Reshaping a nanobody interface against a GGDEF domain protein

The starting design was a 117-residue nanobody set against a largely helical surface of a GGDEF domain-containing protein from Rossellomorea, with all three CDR loops in contact. Every structure and outcome described here was computed, and none was measured in an experiment.

The target, possibly a single domain of the protein: MKEKVDRELVILANQDDLTGVLNRRAFTRSAEEFVRHNEKGMQHSFLLFDVDHFKQINDTYGHLAGDQVLQDMSTTIQGQLTDKDLFGRYGGDEFAILLVDKGIEASNRFTEQLISSLHSTKSTVPYQVSIGITTFETSTLEELYACCDEALYEAKKAGRNQFKRW

The starting nanobody: QVQLQESGGGLVQPGGSLRLSCAASGSISSLYTMGWYRQAPGKQREPVAISPHREPPEYAEPVKGRFTISRDNAQNKVYLQMNSLKPEDTAVYYCWLDNGYLATESWGQGTQVTVSS

Predicted starting complex, target first:
């Protein structure tokens, strides 16, 4: 009983209620720790993304449908991650991924495959994502966010449903 | 942590204008949501003008059309232009910024604005 209560408290502190991925605080903490202690010579990649036209999905199909889109997307993406990767939600439709040991070519392939798998998902409401990506050996989390935020903005300006690299 | 310091407060007659300035101790970027809050005597601190990350500014209803928020990222400053001031605008005005990705925020120490004849 105490062990079950303690596990539930850890889940509430670290996980997003809707999707079960890391919440903003837990993702930020884990990503900062990773970046600070990362070994030289290995490349990693950072992704920021959101659901294209998410407000319109909610307005058209209702908030329950929007919630199901976020859950379907999260489940699909989690199936493509390794145990070393980090995946978090900031609230709303904004998400981040830290891909461990994936450089430019590997992260491009991952991201192309991710977008493709979301197009072929069995969700009742179709959806697409726009993605900003950067690859690093050493960096700070603030720098990674800044680079990916700009790339994400460029992906949206270029027509959405795509990724842009910083 | 980015540190913030306000200036430009003071005593002004009704109908007058003031420009508040907020100096940041480090680079301010498009990542930050920035804004101004105020606290009148005996009241809770309330938002006045917010410049969200990559979105147009938002204003509290009592100040719409009279106040304008702006940024100068090159000089690491945020401004609040306050026109047509009224006695009910009397408050301590605080500069505020937030990095939503890192879940961090900073507050200034406040500057007094008094609108009185």

Residues are numbered sequentially along each chain, not by an antibody scheme. In CDR1, Leu31 rested on the target's Ala146 and Asp149, and Tyr32 hydrogen-bonded to its Glu142. In CDR2, His53 hydrogen-bonded to target Asp149, while Arg54 formed a salt bridge with that aspartate and lay against target Tyr153.

In CDR3, the backbones of Gly100 and Tyr101 hydrogen-bonded to target Arg24 and Thr28, respectively. The Tyr101 side chain sat among the target's Leu48, Tyr90, Tyr145 and Asp149, hydrogen-bonding to the last, and Leu102 covered its Leu141, Glu142 and Tyr145. This design was the initial baseline, the running best on which substitutions were made and judged.

The first design carried L102I and A103R, and it came out behind in the prediction. Leu102 had fitted against the target helix bearing Leu141, while Ala103 only grazed target Arg24. The variant had no reliable pose. Isoleucine branches closer to the backbone, and arginine may have brought positive charge near Arg24, so either could have been responsible.

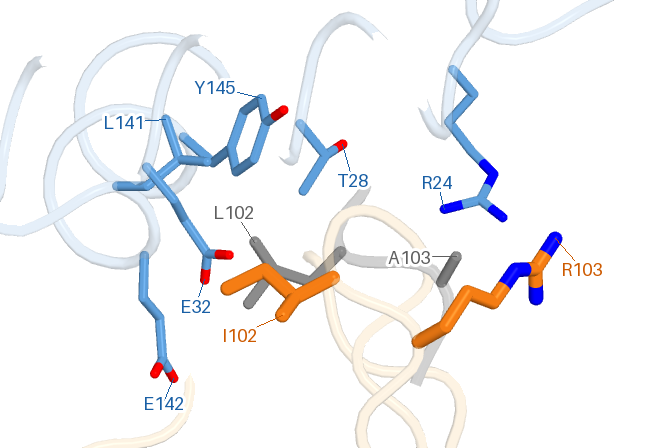
L102I and A103R, with old side chains in gray, new ones in orange, and target residues including Arg24, Leu141 and Tyr145 in blue. The close-ups each come from a single predicted structure, whose polar contacts are dashed; the text counts only contacts that most of the models share.

With Y101H and A103S, predicted affinity fell. Histidine offered a smaller, more polar ring where tyrosine had lain against target Leu48, Tyr90 and Tyr145, and serine added a hydroxyl at the edge of the interface. Neither could be placed with confidence, which left the cause open.

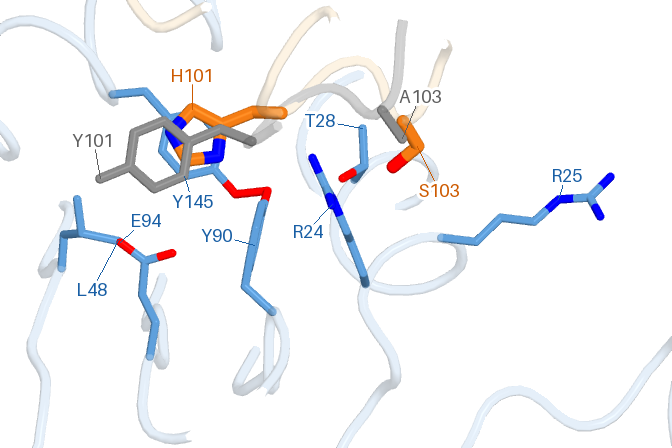
Y101H and A103S beside target Arg24, Thr28, Tyr90 and Tyr145.

Pairing R54Q with Y101F also lowered predicted affinity. Glutamine lacks the charge behind the salt bridge to target Asp149, and phenylalanine lacks tyrosine's hydrogen-bonding hydroxyl. A weaker hold on that aspartate was a plausible explanation, though no dependable structure confirmed it.

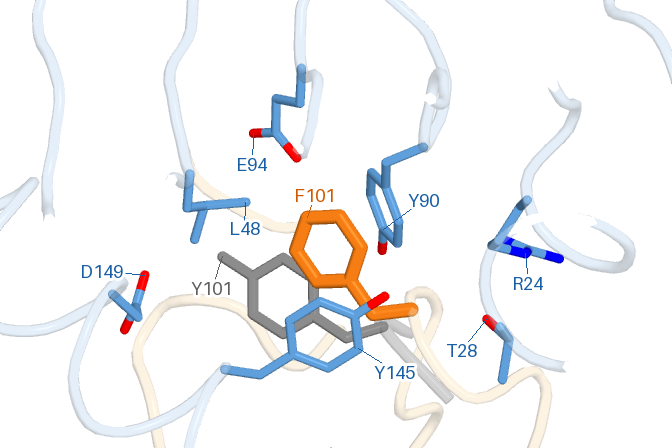
Y101F among target Leu48, Tyr90, Tyr145 and Asp149.

The design with Y32W and R54L came out behind the baseline in the prediction. It replaced the polar partners of target Glu142 and Asp149 with more hydrophobic side chains, which may have suited this acidic surface less well. Their new contacts remained uncertain.

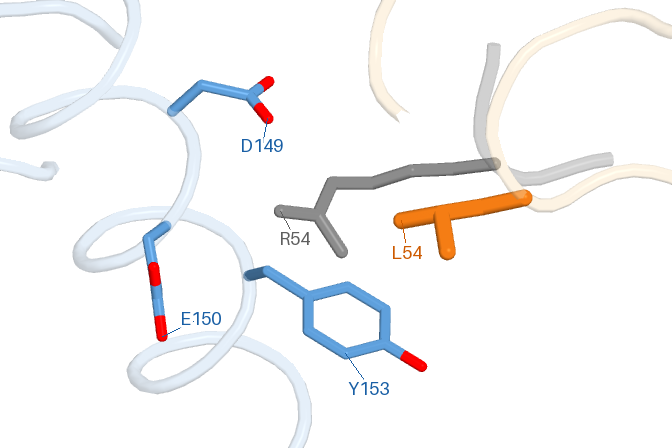
R54L, laid onto the earlier design's pose, near target Asp149, Glu150 and Tyr153.

Y101V with L102M left predicted affinity about level. Val101 gave up the tyrosine's hydrogen bonds, made a backbone bond to target Tyr90, and settled against target Leu141, Glu142 and Tyr145. Met102 touched the target's Glu32, Leu141 and Glu142. Elsewhere, binder Asp98 gained a salt bridge to target Arg24 and binder Asn99 a hydrogen bond to target Glu142, while Gly100 lost its bond to Arg24. Gains and losses apparently balanced, and the baseline was kept.

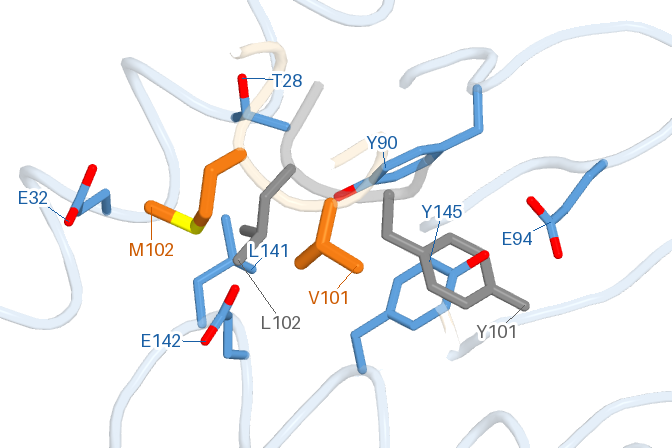
Y101V and L102M with target Glu32, Tyr90, Leu141, Glu142 and Tyr145.

After H53K and R54H, the prediction was essentially unchanged. Both original residues had engaged target Asp149. Lysine might have supplied the positive charge lost next door, but the pose was too uncertain to tell. The pair was not adopted, although it showed that replacing Arg54 did not always carry a net predicted cost.

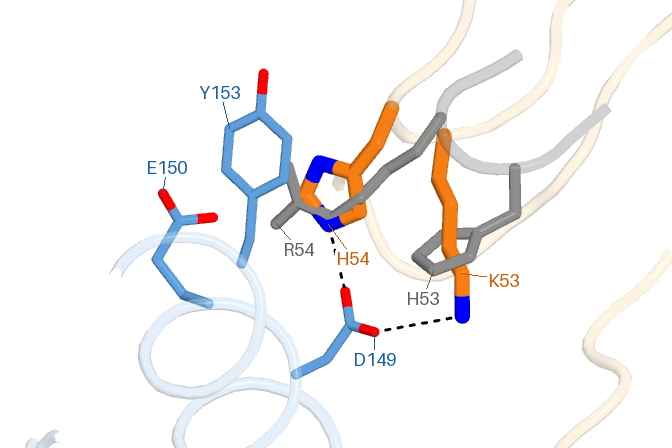
H53K and R54H near target Asp149, Glu150 and Tyr153.

G100D and Y101K together made predicted affinity fall. A flexible glycine and a well-packed aromatic residue, both hydrogen-bonded to the target through their backbones, became charged residues. No trustworthy pose emerged, but partly burying charges near target Tyr90 and Tyr145 could have been costly.

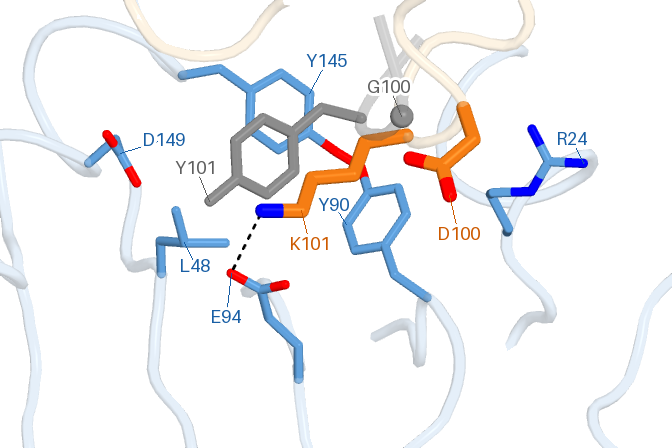
G100D and Y101K with target Arg24, Tyr90, Glu94 and Tyr145.

The design combining Y101A and L102M came out ahead in the prediction. Of the tyrosine's broad packing, Ala101 retained only the contact with target Tyr145, and its backbone bonded to target Tyr90 in place of Thr28. Met102 lay against the target's Glu32, Leu141 and Glu142, and binder Asp98 and Asn99 again engaged target Arg24 and Glu142.

This design differed from the valine version only at position 101, so its advantage over that version belonged to alanine. Perhaps the small, unbranched side chain let the rearranged loop sit more comfortably. Both substitutions entered the baseline.

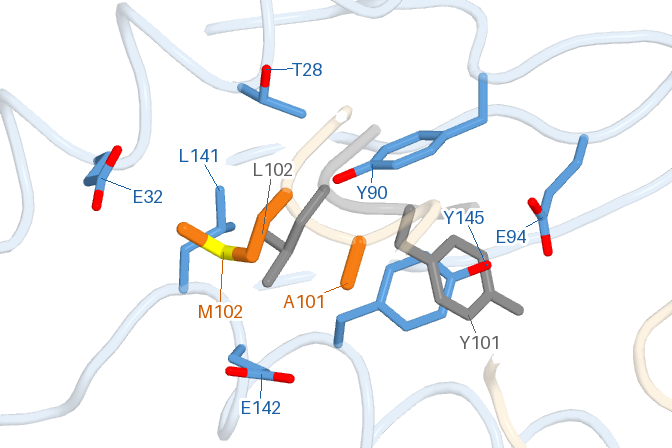
Y101A and L102M with target Glu32, Tyr90, Leu141, Glu142 and Tyr145.

With L31R and R54K, predicted affinity fell sharply. In the new baseline, Leu31 rested on target Tyr145, Ala146 and Asp149, and Arg54 formed salt bridges to target Asp149 and Glu150. The variant could not be positioned reliably. Arginine may have spoiled the hydrophobic fit at position 31, and lysine, though still positive, may have spanned two carboxylates less well than a guanidinium group.

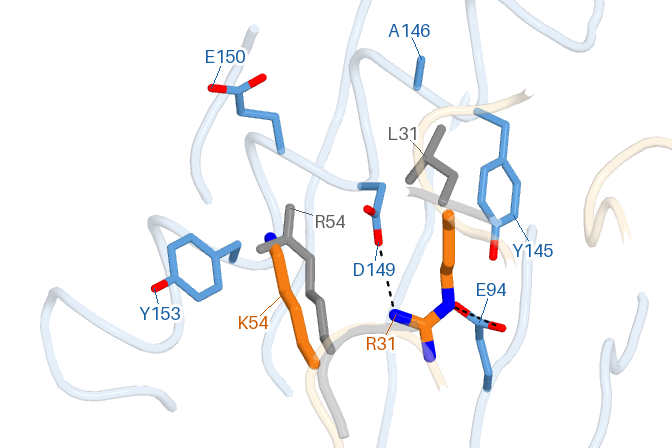
L31R and R54K beside target Tyr145, Ala146, Asp149 and Glu150.

R54F and A101P put the next design far behind in the prediction. Phenylalanine could not preserve the arginine's salt bridges. Proline restricts the backbone and has no amide hydrogen, so it may have disturbed the bond from Ala101 to target Tyr90. With no credible pose and two simultaneous changes, the loss could not be apportioned.

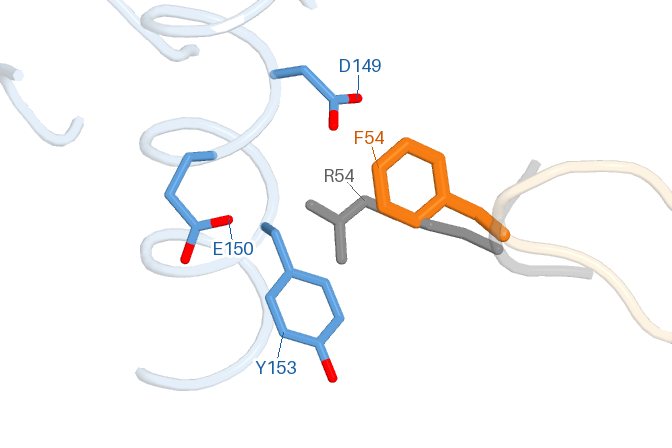
R54F, superimposed on the earlier design's pose, with target Asp149, Glu150 and Tyr153.

When L31F and G100W were introduced, predicted affinity rose. Gly100 had by then only brushed target Arg24 and Tyr90. Trp100 packed against both and against Tyr145, with a backbone hydrogen bond to Arg24 and another bond to target Glu94. An indole suits such a site because it combines a broad aromatic face with a hydrogen-bond donor. Phe31 kept leucine's contacts with target Tyr145 and Ala146 and exchanged Asp149 for Glu142. The added packing probably outweighed the loss of the salt bridge from binder Arg54 to target Glu150, although neither substitution was tested alone. Both were carried forward.

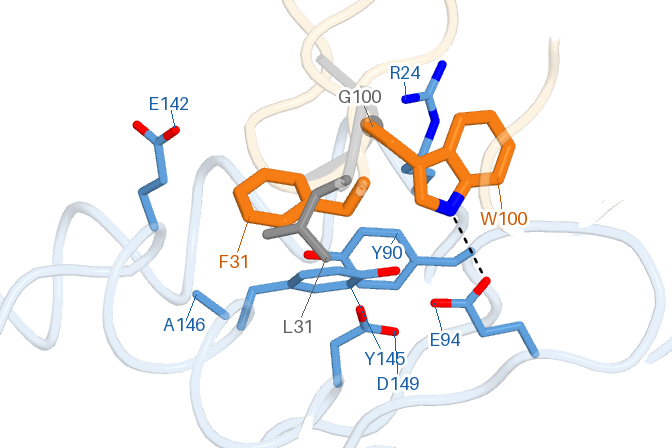
L31F and G100W among target Arg24, Tyr90, Glu94, Glu142, Tyr145 and Ala146.

F31Y with D98L brought a steep fall in predicted affinity. Leucine removed the charge that had paired with target Arg24, while tyrosine added a hydroxyl to a ring nestled against target Glu142, Tyr145 and Ala146. Either might have been damaging, and the resulting arrangement was unresolved.

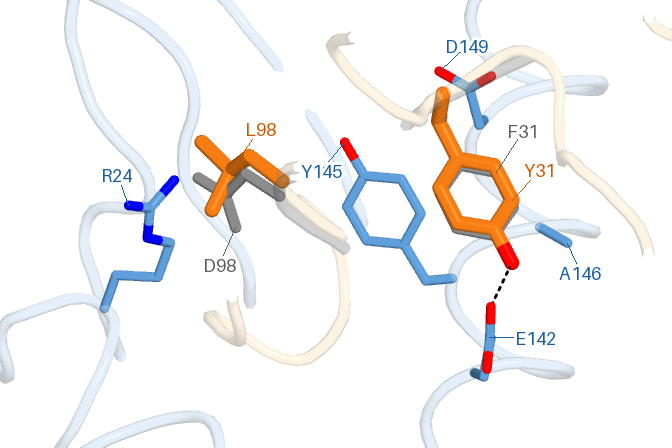
F31Y and D98L near target Arg24, Glu142, Tyr145 and Ala146.

The W100H and A101F design came out behind in the prediction. His100 kept the backbone bond to target Arg24 but lost the tryptophan's packing and its bond to Glu94. Phe101 now lay on target Tyr90 and Tyr145, and its backbone bond returned to Thr28, as with the original tyrosine. Binder Arg54 regained target Glu150, but binder Asp98 lost its salt bridge and Met102 its contact with target Glu142. The loop seemed better served by a large ring at position 100 followed by a small residue.

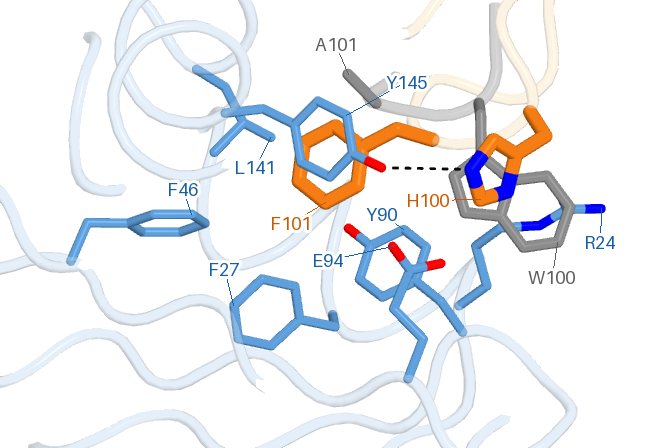
W100H and A101F with target Arg24, Tyr90, Glu94 and Tyr145.

Y32R and N99T sent predicted affinity far below the baseline. Tyr32 and Asn99 had both hydrogen-bonded to target Glu142. Arginine could in principle pair with a glutamate, but no convincing pose was found. The original bonds may have depended on a reach and direction that the replacements could not match.

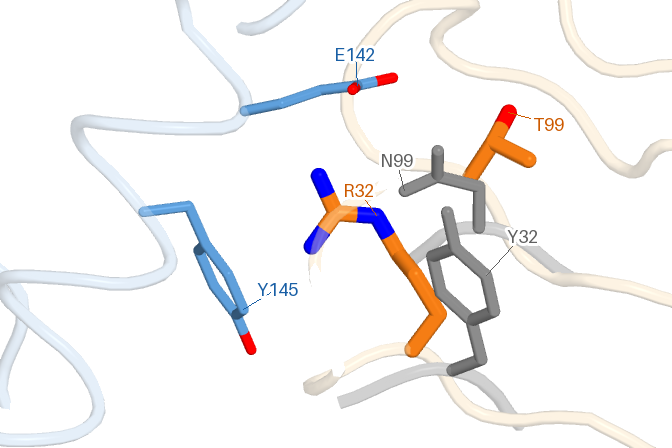
Y32R and N99T beside target Glu142 and Tyr145.

With T33S and E55G, the design came out ahead in the prediction and became the baseline. Neither position, in CDR1 and CDR2 respectively, made steady contact with the target before or after, so direct contacts did not explain the gain. Binder His53 did switch its hydrogen bond from target Asp149 to Glu94. Added loop flexibility, or less negative charge facing an acidic surface, might have contributed.

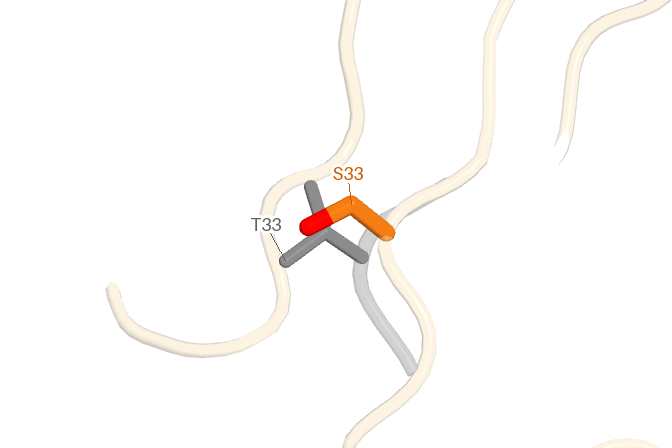
T33S, with no target residue close enough to be drawn.

That design was the best overall, carrying L31F, T33S, E55G, G100W, Y101A and L102M. It came out far ahead of the start in the prediction, and its interface was modelled with moderate confidence.

The final nanobody: QVQLQESGGGLVQPGGSLRLSCAASGSISSFYSMGWYRQAPGKQREPVAISPHRGPPEYAEPVKGRFTISRDNAQNKVYLQMNSLKPEDTAVYYCWLDNWAMATESWGQGTQVTVSS

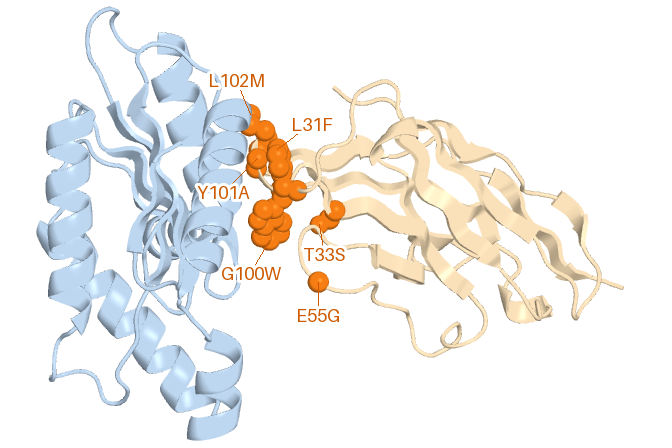
The whole final complex, with the target in pale blue, the binder in pale orange, and side chains that differ from the start as orange spheres.

The predictions favored an interface centered on CDR3. There they preferred a large aromatic donor, Trp100, against target Arg24, Tyr90, Glu94 and Tyr145, followed by a small Ala101 with its backbone bonded to Tyr90. A flexible, hydrophobic Met102 covered target Glu32, Leu141 and Glu142, and a small Ala103 rested on target Arg24 and Thr28. In CDR1, the nonpolar ring of Phe31 lay over target Tyr145 and Ala146.

Around that packing, the predictions favored matched polar partners: an acidic Asp98 for target Arg24, and the hydrogen-bond donors Tyr32 and Asn99 for target Glu142. In CDR2, His53 bonded to target Glu94, and Arg54 finished in salt bridges with target Asp50, Glu94 and Asp149, despite the like charge of target Lys156 nearby.

Because substitutions came in pairs, the warnings apply to combinations. The largest predicted losses came from designs that put charge or a hydroxyl at position 31, placed proline at 101, removed the acid at 98, or replaced both donors to target Glu142. Designs that left CDR2 without a lysine or arginine also consistently came out behind in the prediction.